# Designing a nanobody against a helix-turn-helix protein

The target was an HTH domain-containing protein from Bacteroidaceae.

Target sequence: MNTLVQLHRILELHQLIRSERTGHYTDLAAKLHVSVRTISNYFDELREMGAKIGFDELHTTYYYKNGFDMVYRFEIKVSSTEDNMLREEPTRISDG

Starting nanobody, numbered sequentially along the chain: EVQLVESGGGLVQAGGSLRLSCVASGIISSDSYMAWYRQPPGNERDWVATIQGGDTDYADSVKGRFTVSRDNAKNTLYLQMNSLEPEDTATYYCWDMHHDIWGQGTLVTVSS

The two are predicted to dock like this:
């Protein structure tokens, strides 16, 4: 399993819910090219991070009931040498 | 305004059986994706079983022992739990994916 692929899909799902443009869960599955079961798994992961999700029947979209926002910062550095043995040391995330 | 109400939990000895019910207050399509989850004491909520139309799926820990089903005429989701083990002790919740709503849960305690 590719963790970066899963992260990208969860972030895409997050943006759809936050922008209130998800459609029905079958539409979400089609948009992300995953199964409905996978969408259900992503909902579980978002809830574990603190999201509270609802569904707006009038606009046919999931939305966050709370002010949930997922802020990710990735920093990937490749050192100046041609060796691929160096470890990447991302900047620590201090106070939010 | 859809609400889910679980029932059927209780105390049972290991090896025993229970049938949980989840009654929905409103019409839920037979194609709705619905699931059972459980939260063991002091632990996170875990997925147990899923039903959508005629398709079902189960967590490995419950396969062969638990059966999810639905009665569309009664707007009710069931979880038949057989060969219960102490590790099955948890509050069991039903979930409706369309509305993203949960019931309040029903406690199942399996004693040795």
């Amino acid at each position: 399993m590719n963790t970066l692929v899963q992260l990208h899909r969860i972030l895409e799902l997050h943006q759809l819910i936050r922008s209130e443009r998800t459609g029905h869960y079958t539409d979400l599955a089609a948009k992300l090219h995953v199964s409905v079961r996978t969408i259900s798994n992503y909902f579980d992961e978002l809830r574990e991070m603190g999201a509270k999700i609802g569904f707006d029947e009038l606009h046919t979209t999931y939305y966050y009931k709370n002010g949930f926002d997922m802020v990710y910062r990735f920093e990937i550095k490749v050192s100046s040498t041609e060796d691929n043995m160096l470890r990447e040391e991302p900047t620590r995330i201090s106070d939010g | 305004e859809v609400q889910l109400v679980e029932s059927g939990g209780g105390l049972v000895q290991a090896g025993g059986s229970l049938r949980l019910s989840c009654v929905a207050s409103g019409i839920i399509s037979s194609d709705s994706y619905m699931a059972w989850y459980r939260q063991p004491p002091g632990n996170e909520r875990d997925w147990v079983a899923t039903i959508q139309g005629g398709d079902t799926d189960y967590a490995d820990s419950v396969k062969g022992r638990f059966t999810v089903s639905r009665d569309n005429a009664k707007n009710t989701l069931y979880l038949q739990m057989n060969s219960l083990e102490p590790e099955d002790t948890a509050t069991y919740y039903c979930w409706d994916m369309h509305h993203d709503i949960w019931g309040q849960g029903t406690l199942v305690t399996v004693s040795s």

All structures and effects on binding described here were computed, and none was measured.

## The CDR1 and CDR3 loops

The S32L/H98M variant was predicted to engage the target less strongly than the starting nanobody, which served as the reference. The swaps put hydrophobic side chains in place of the binder's polar Ser32 in CDR1 and His98 in CDR3. Neither nanobody settled into a reliable position on the target, so contacts could not explain the loss.

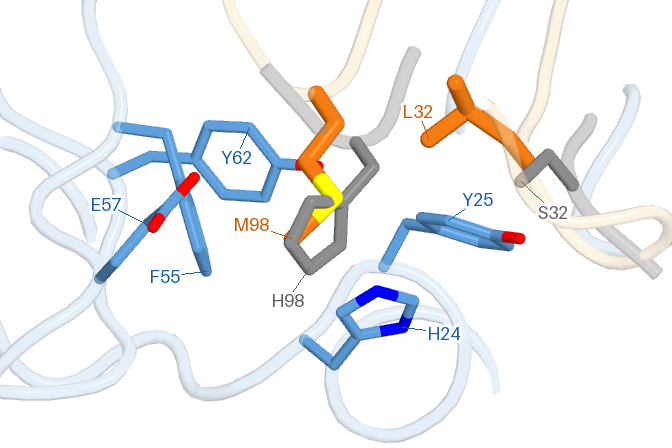
The S32L/H98M swaps, with old side chains in gray, new ones in orange and target His24, Tyr25, Phe55, Glu57 and Tyr62 in blue. The close-ups each come from a single predicted structure, whose polar contacts are dashed; the discussion ignores those that don't recur across predictions.

With M97F alone, the binder was expected to underperform the reference. A rigid aromatic ring replaced the flexible methionine in CDR3, but the binding mode remained uncertain, and the swap was dropped.

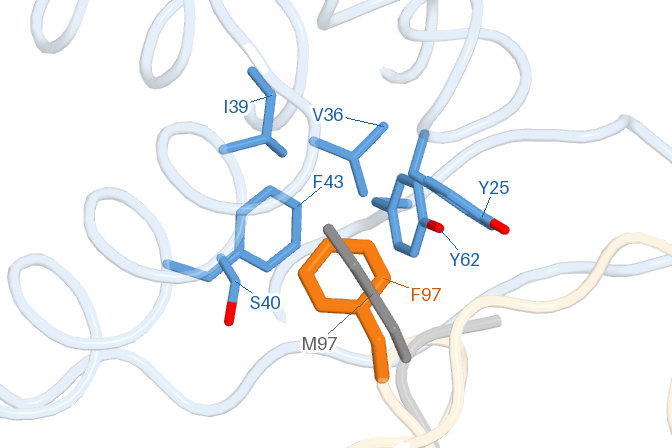
M97F with target Tyr25, Val36, Ile39, Ser40, Phe43 and Tyr62.

Following D31N/D100S, the modelled complex was less stable. Each swap removed a negative charge from the binder, one in CDR1 and one in CDR3. There was no trustworthy structure to show which mattered.

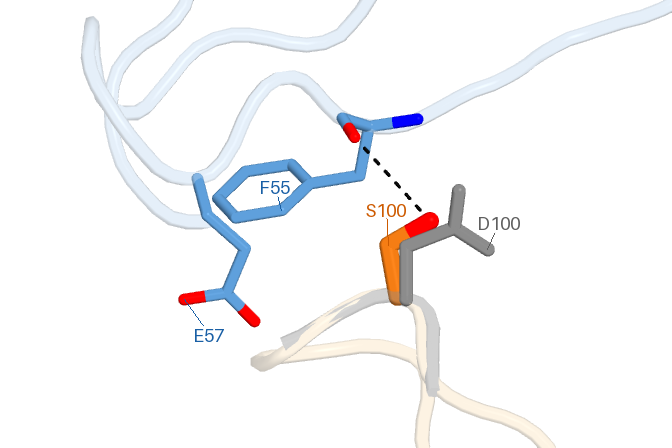
D100S with target Phe55 and Glu57, the old binder superimposed on the new pose.

D31N by itself left predicted binding essentially untouched, and it was not kept. Asparagine preserved the shape of aspartate without its charge. Although the placement was still unresolved, this suggested that the previous loss came from D100S, alone or in combination.

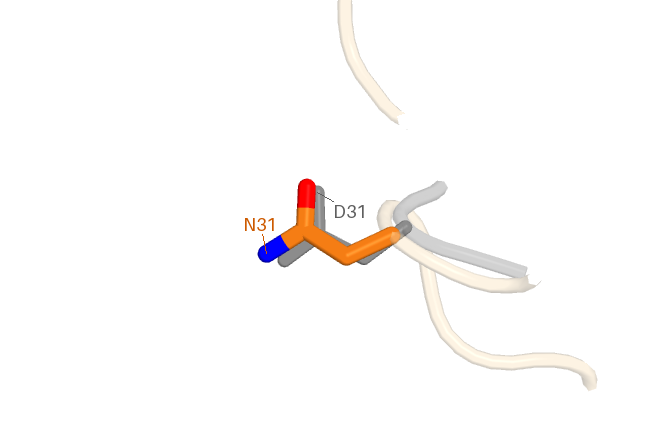
D31N, with no target residue near enough to be drawn.

## The start of CDR3

Carrying M97I, the binder was predicted to bind the target less readily. Isoleucine kept the position hydrophobic but branched close to the backbone. With no dependable model of the complex, the cause remained open.

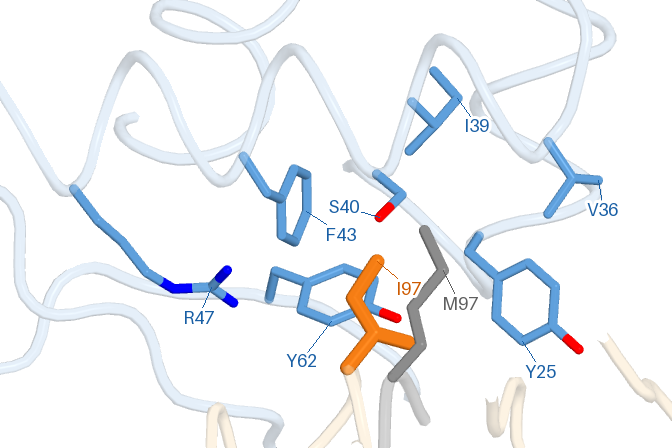
M97I with target Tyr25, Val36, Ile39, Ser40, Phe43, Arg47 and Tyr62.

The M97D variant engaged the target less strongly than the reference in the prediction. It placed a short, charged side chain at the same position and also lacked a defined binding mode. Aromatic, branched and acidic replacements for the binder's Met97 had now each fallen short as single swaps.

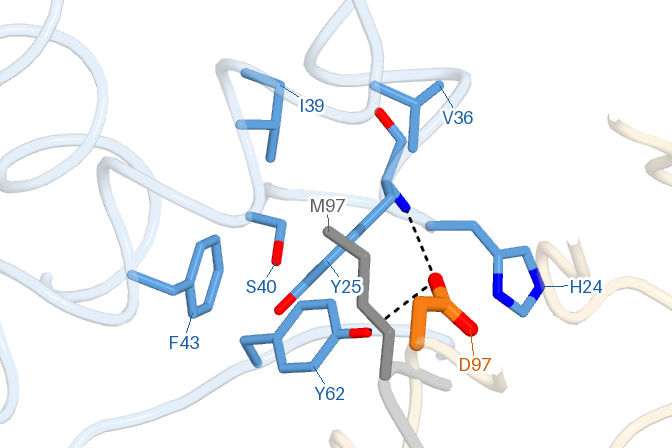
M97D with target His24, Tyr25, Val36, Ile39, Ser40, Phe43 and Tyr62.

When W95Q was included, the binder was expected to trail the reference. A large indole ring at the base of CDR3 gave way to a smaller polar amide. Lost packing surface was a plausible cause, though no reliable contacts were available to support it.

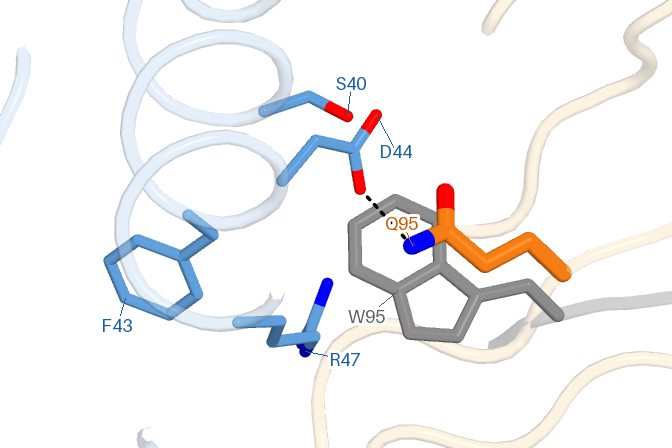
W95Q with target Ser40, Phe43, Asp44 and Arg47.

## The ends of CDR1 and CDR3

After Y33R/D100Q, the complex was computed to be less stable. The binder exchanged an aromatic ring in CDR1 for a positive charge and lost an acid in CDR3. Its position on the target stayed uncertain, and the two effects could not be separated.

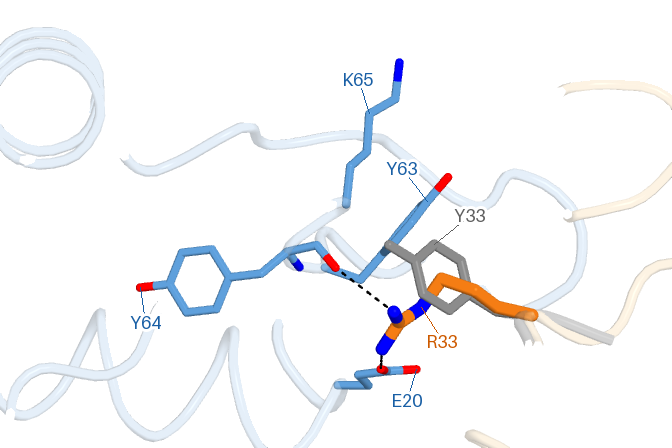
Y33R with target Glu20, Tyr63, Tyr64 and Lys65, the old binder superimposed on the new pose.

D100R compromised predicted binding. This swap reversed the charge at binder position 100 and lengthened the side chain. Together with the serine and glutamine designs, it hinted that an acid was useful here, although no credible complex showed a partner for it.

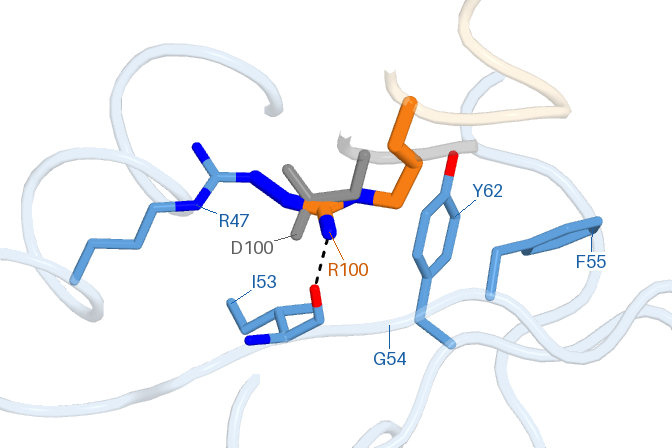
D100R with target Arg47, Ile53, Gly54, Phe55 and Tyr62.

With Y33N/D100T, the binder was modelled as binding less readily. Small neutral polar residues replaced both its Tyr33 ring and its Asp100 carboxylate. Either swap could have been responsible, and the docking was too uncertain to tell.

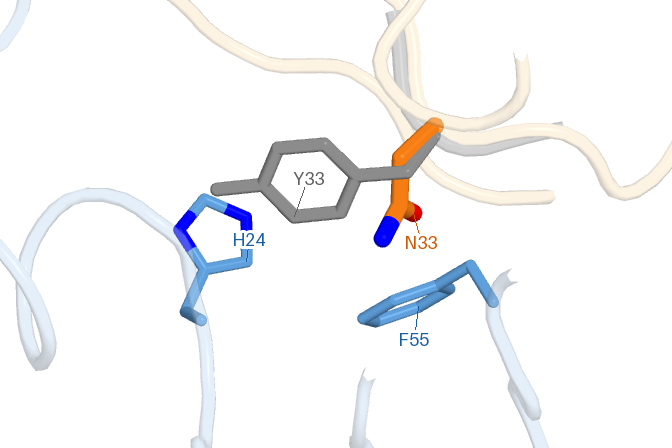
Y33N with target His24 and Phe55, the old binder superimposed on the new pose.

The D31Y/Y33F variant showed weaker predicted engagement than the reference. CDR1 gained a ring at position 31, while position 33 lost only its hydroxyl. Making the loop more aromatic did not produce a well-defined interface.

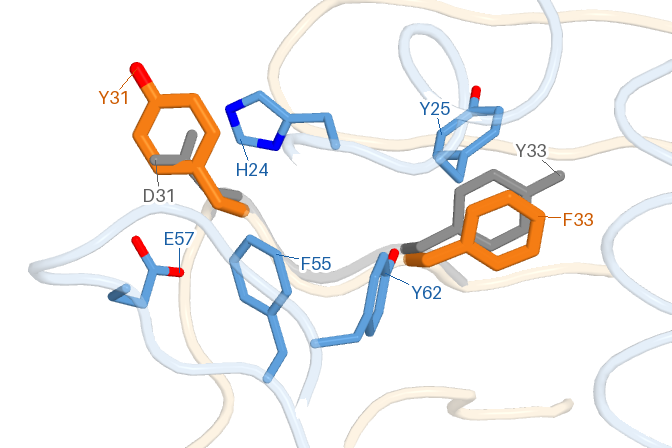
D31Y/Y33F with target His24, Tyr25, Phe55, Glu57 and Tyr62, the old binder superimposed on the new pose.

A binder containing S32R/Y33K was expected to underperform the reference. The swaps put two long, positive side chains next to each other in CDR1 and removed the ring at 33. No firm contacts emerged to account for the result, and the starting nanobody remained the reference.

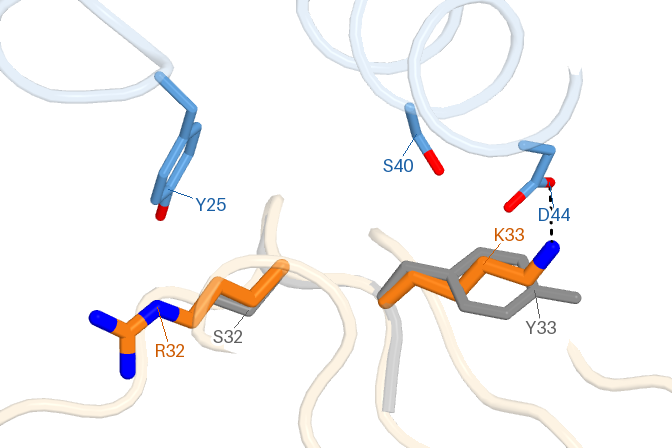
S32R/Y33K with target Tyr25, Ser40 and Asp44, the old binder superimposed on the new pose.

## The middle of CDR3

Following M97F/H98R, the predicted complex was more stable, and this design became the reference. For the first time, the nanobody had a well-defined position. Its Phe97 lay against Tyr25, Val36, Ile39, Ser40 and Phe43 of the target's helices and Tyr62 of a strand, and made a backbone hydrogen bond to Tyr62. This largely hydrophobic patch suited a phenyl ring. The binder's Arg98 rested against target His24 and Tyr25, hydrogen-bonded to His24 and formed a salt bridge with Glu57.

Because M97F alone had lost ground, arginine made the difference when Phe97 was present. Its reach and charge may have helped fix the loop where the ring could fit. H98R was never tried alone, so both swaps were carried forward as a pair.

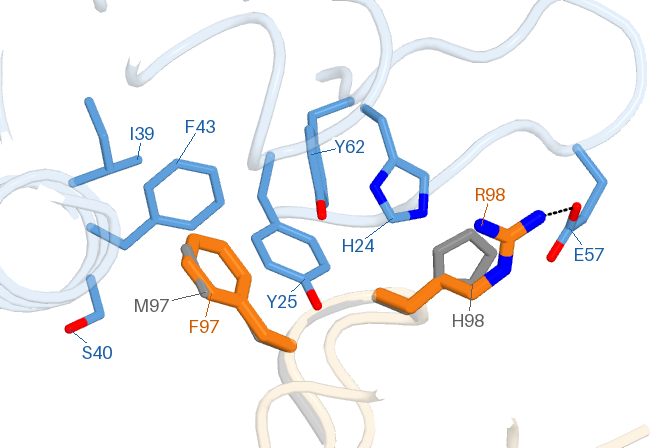
M97F/H98R with target His24, Tyr25, Ile39, Ser40, Phe43, Glu57 and Tyr62.

Making F97W/R98S severely compromised predicted binding, and the defined binding mode was lost. Tryptophan may have been too bulky for the patch that held the binder's Phe97. Serine was uncharged and probably too short to replace the contacts of Arg98 with target His24, Tyr25 and Glu57. Neither swap could be blamed individually.

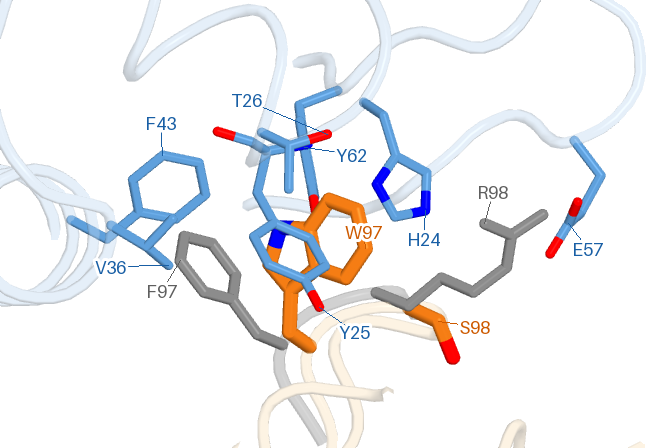
F97W/R98S with target His24, Tyr25, Thr26, Val36, Phe43, Glu57 and Tyr62, the variant superimposed on the earlier design's pose.

Given D100E, the binder was predicted to bind far more readily, and this design became the reference. The binder's Asp100 had formed a salt bridge with target Arg47 and touched Ile53. Glu100 kept both contacts and also reached Gly54 and Tyr62 on the target's strands. The extra methylene probably let it lie along this surface while keeping its charge paired. That reading fitted the earlier losses in designs with serine, glutamine, arginine or threonine here, all of which lacked the acid.

In this model, the binder's Arg98 no longer had its salt bridge to target Glu57 and instead made a backbone hydrogen bond to Tyr62. That salt bridge therefore seemed dispensable.

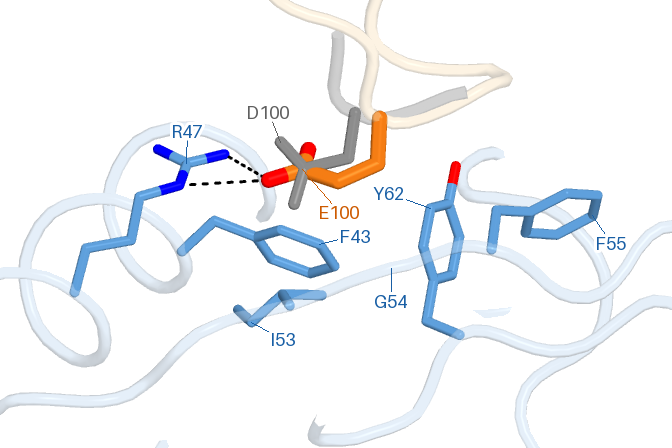
D100E with target Phe43, Arg47, Ile53, Gly54, Phe55 and Tyr62.

The F97D/R98Y variant was computed to engage the target far less strongly than the reference, and it could no longer be placed reliably. Aspartate would pay a high price for shedding water in the hydrophobic site of the binder's Phe97. Tyrosine might not reproduce the fit of Arg98 against target His24 and Tyr25. Whichever mattered more, retaining Glu100 did not compensate.

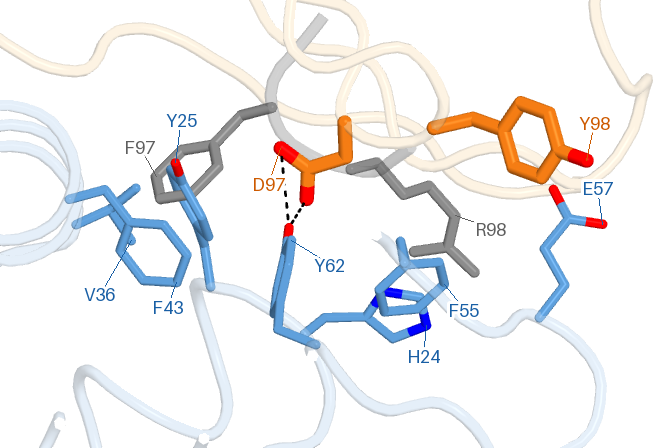
F97D/R98Y with target His24, Tyr25, Val36, Phe43, Phe55, Glu57 and Tyr62.

## CDR1 and the target's helices

With Y33W included, the binder was expected to fall far below the reference. Its Tyr33 had nestled against target Tyr25, Val36, Arg37 and Ser40, whereas the tryptophan variant had no dependable binding mode. The larger ring may not have fitted there. Designs with arginine, asparagine, phenylalanine or lysine at 33 had also fared worse, though always alongside another swap, which was consistent with a specific preference for tyrosine.

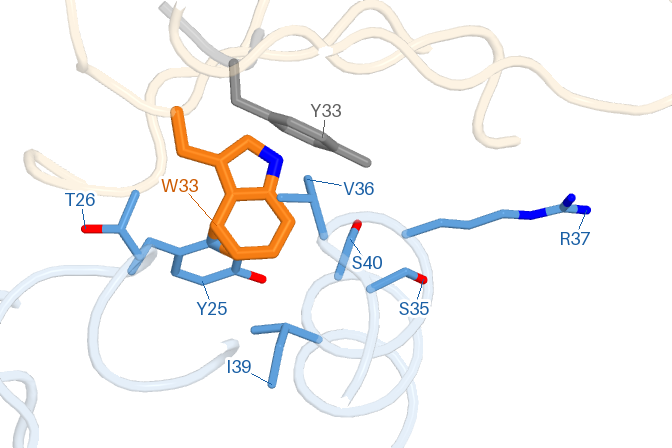
Y33W with target Tyr25, Thr26, Ser35, Val36, Arg37, Ile39 and Ser40.

## The whole interface

The best design was M97F/H98R/D100E, which had a confidently modelled interface and was predicted to bind far better than the starting nanobody.

Final sequence: EVQLVESGGGLVQAGGSLRLSCVASGIISSDSYMAWYRQPPGNERDWVATIQGGDTDYADSVKGRFTVSRDNAKNTLYLQMNSLEPEDTATYYCWDFRHEIWGQGTLVTVSS

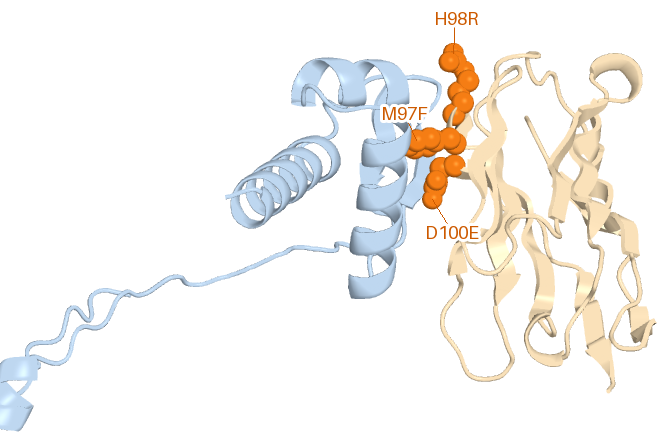
The final complex, with the target in pale blue, the binder in pale orange and side chains that differ from the start as orange spheres.

Unchanged residues completed the modelled interface. The binder's Trp95 and framework Trp102 both lay against target Arg47, offering a possible explanation for the W95Q loss. Its framework Tyr37 hydrogen-bonded to target Asp44. Its framework Trp47 and CDR2 Asp57 both contacted target Arg37, the aspartate through a salt bridge. Of these binder residues, only Trp95 was varied, so the importance of the others remained untested.

The predictions favored a binder led by CDR3, with phenylalanine at 97 for the target's hydrophobic patch, paired with arginine at 98 beside target His24 and Tyr25. At 100 they favored an acid facing target Arg47, with the longer glutamate well ahead of aspartate. They also favored keeping the binder's Tyr33 against the helices and its Trp95 against Arg47. The changes to avoid were tryptophan at 33, loss of the ring at 95, loss or reversal of the charge at 100, and replacement of the pair at 97 and 98.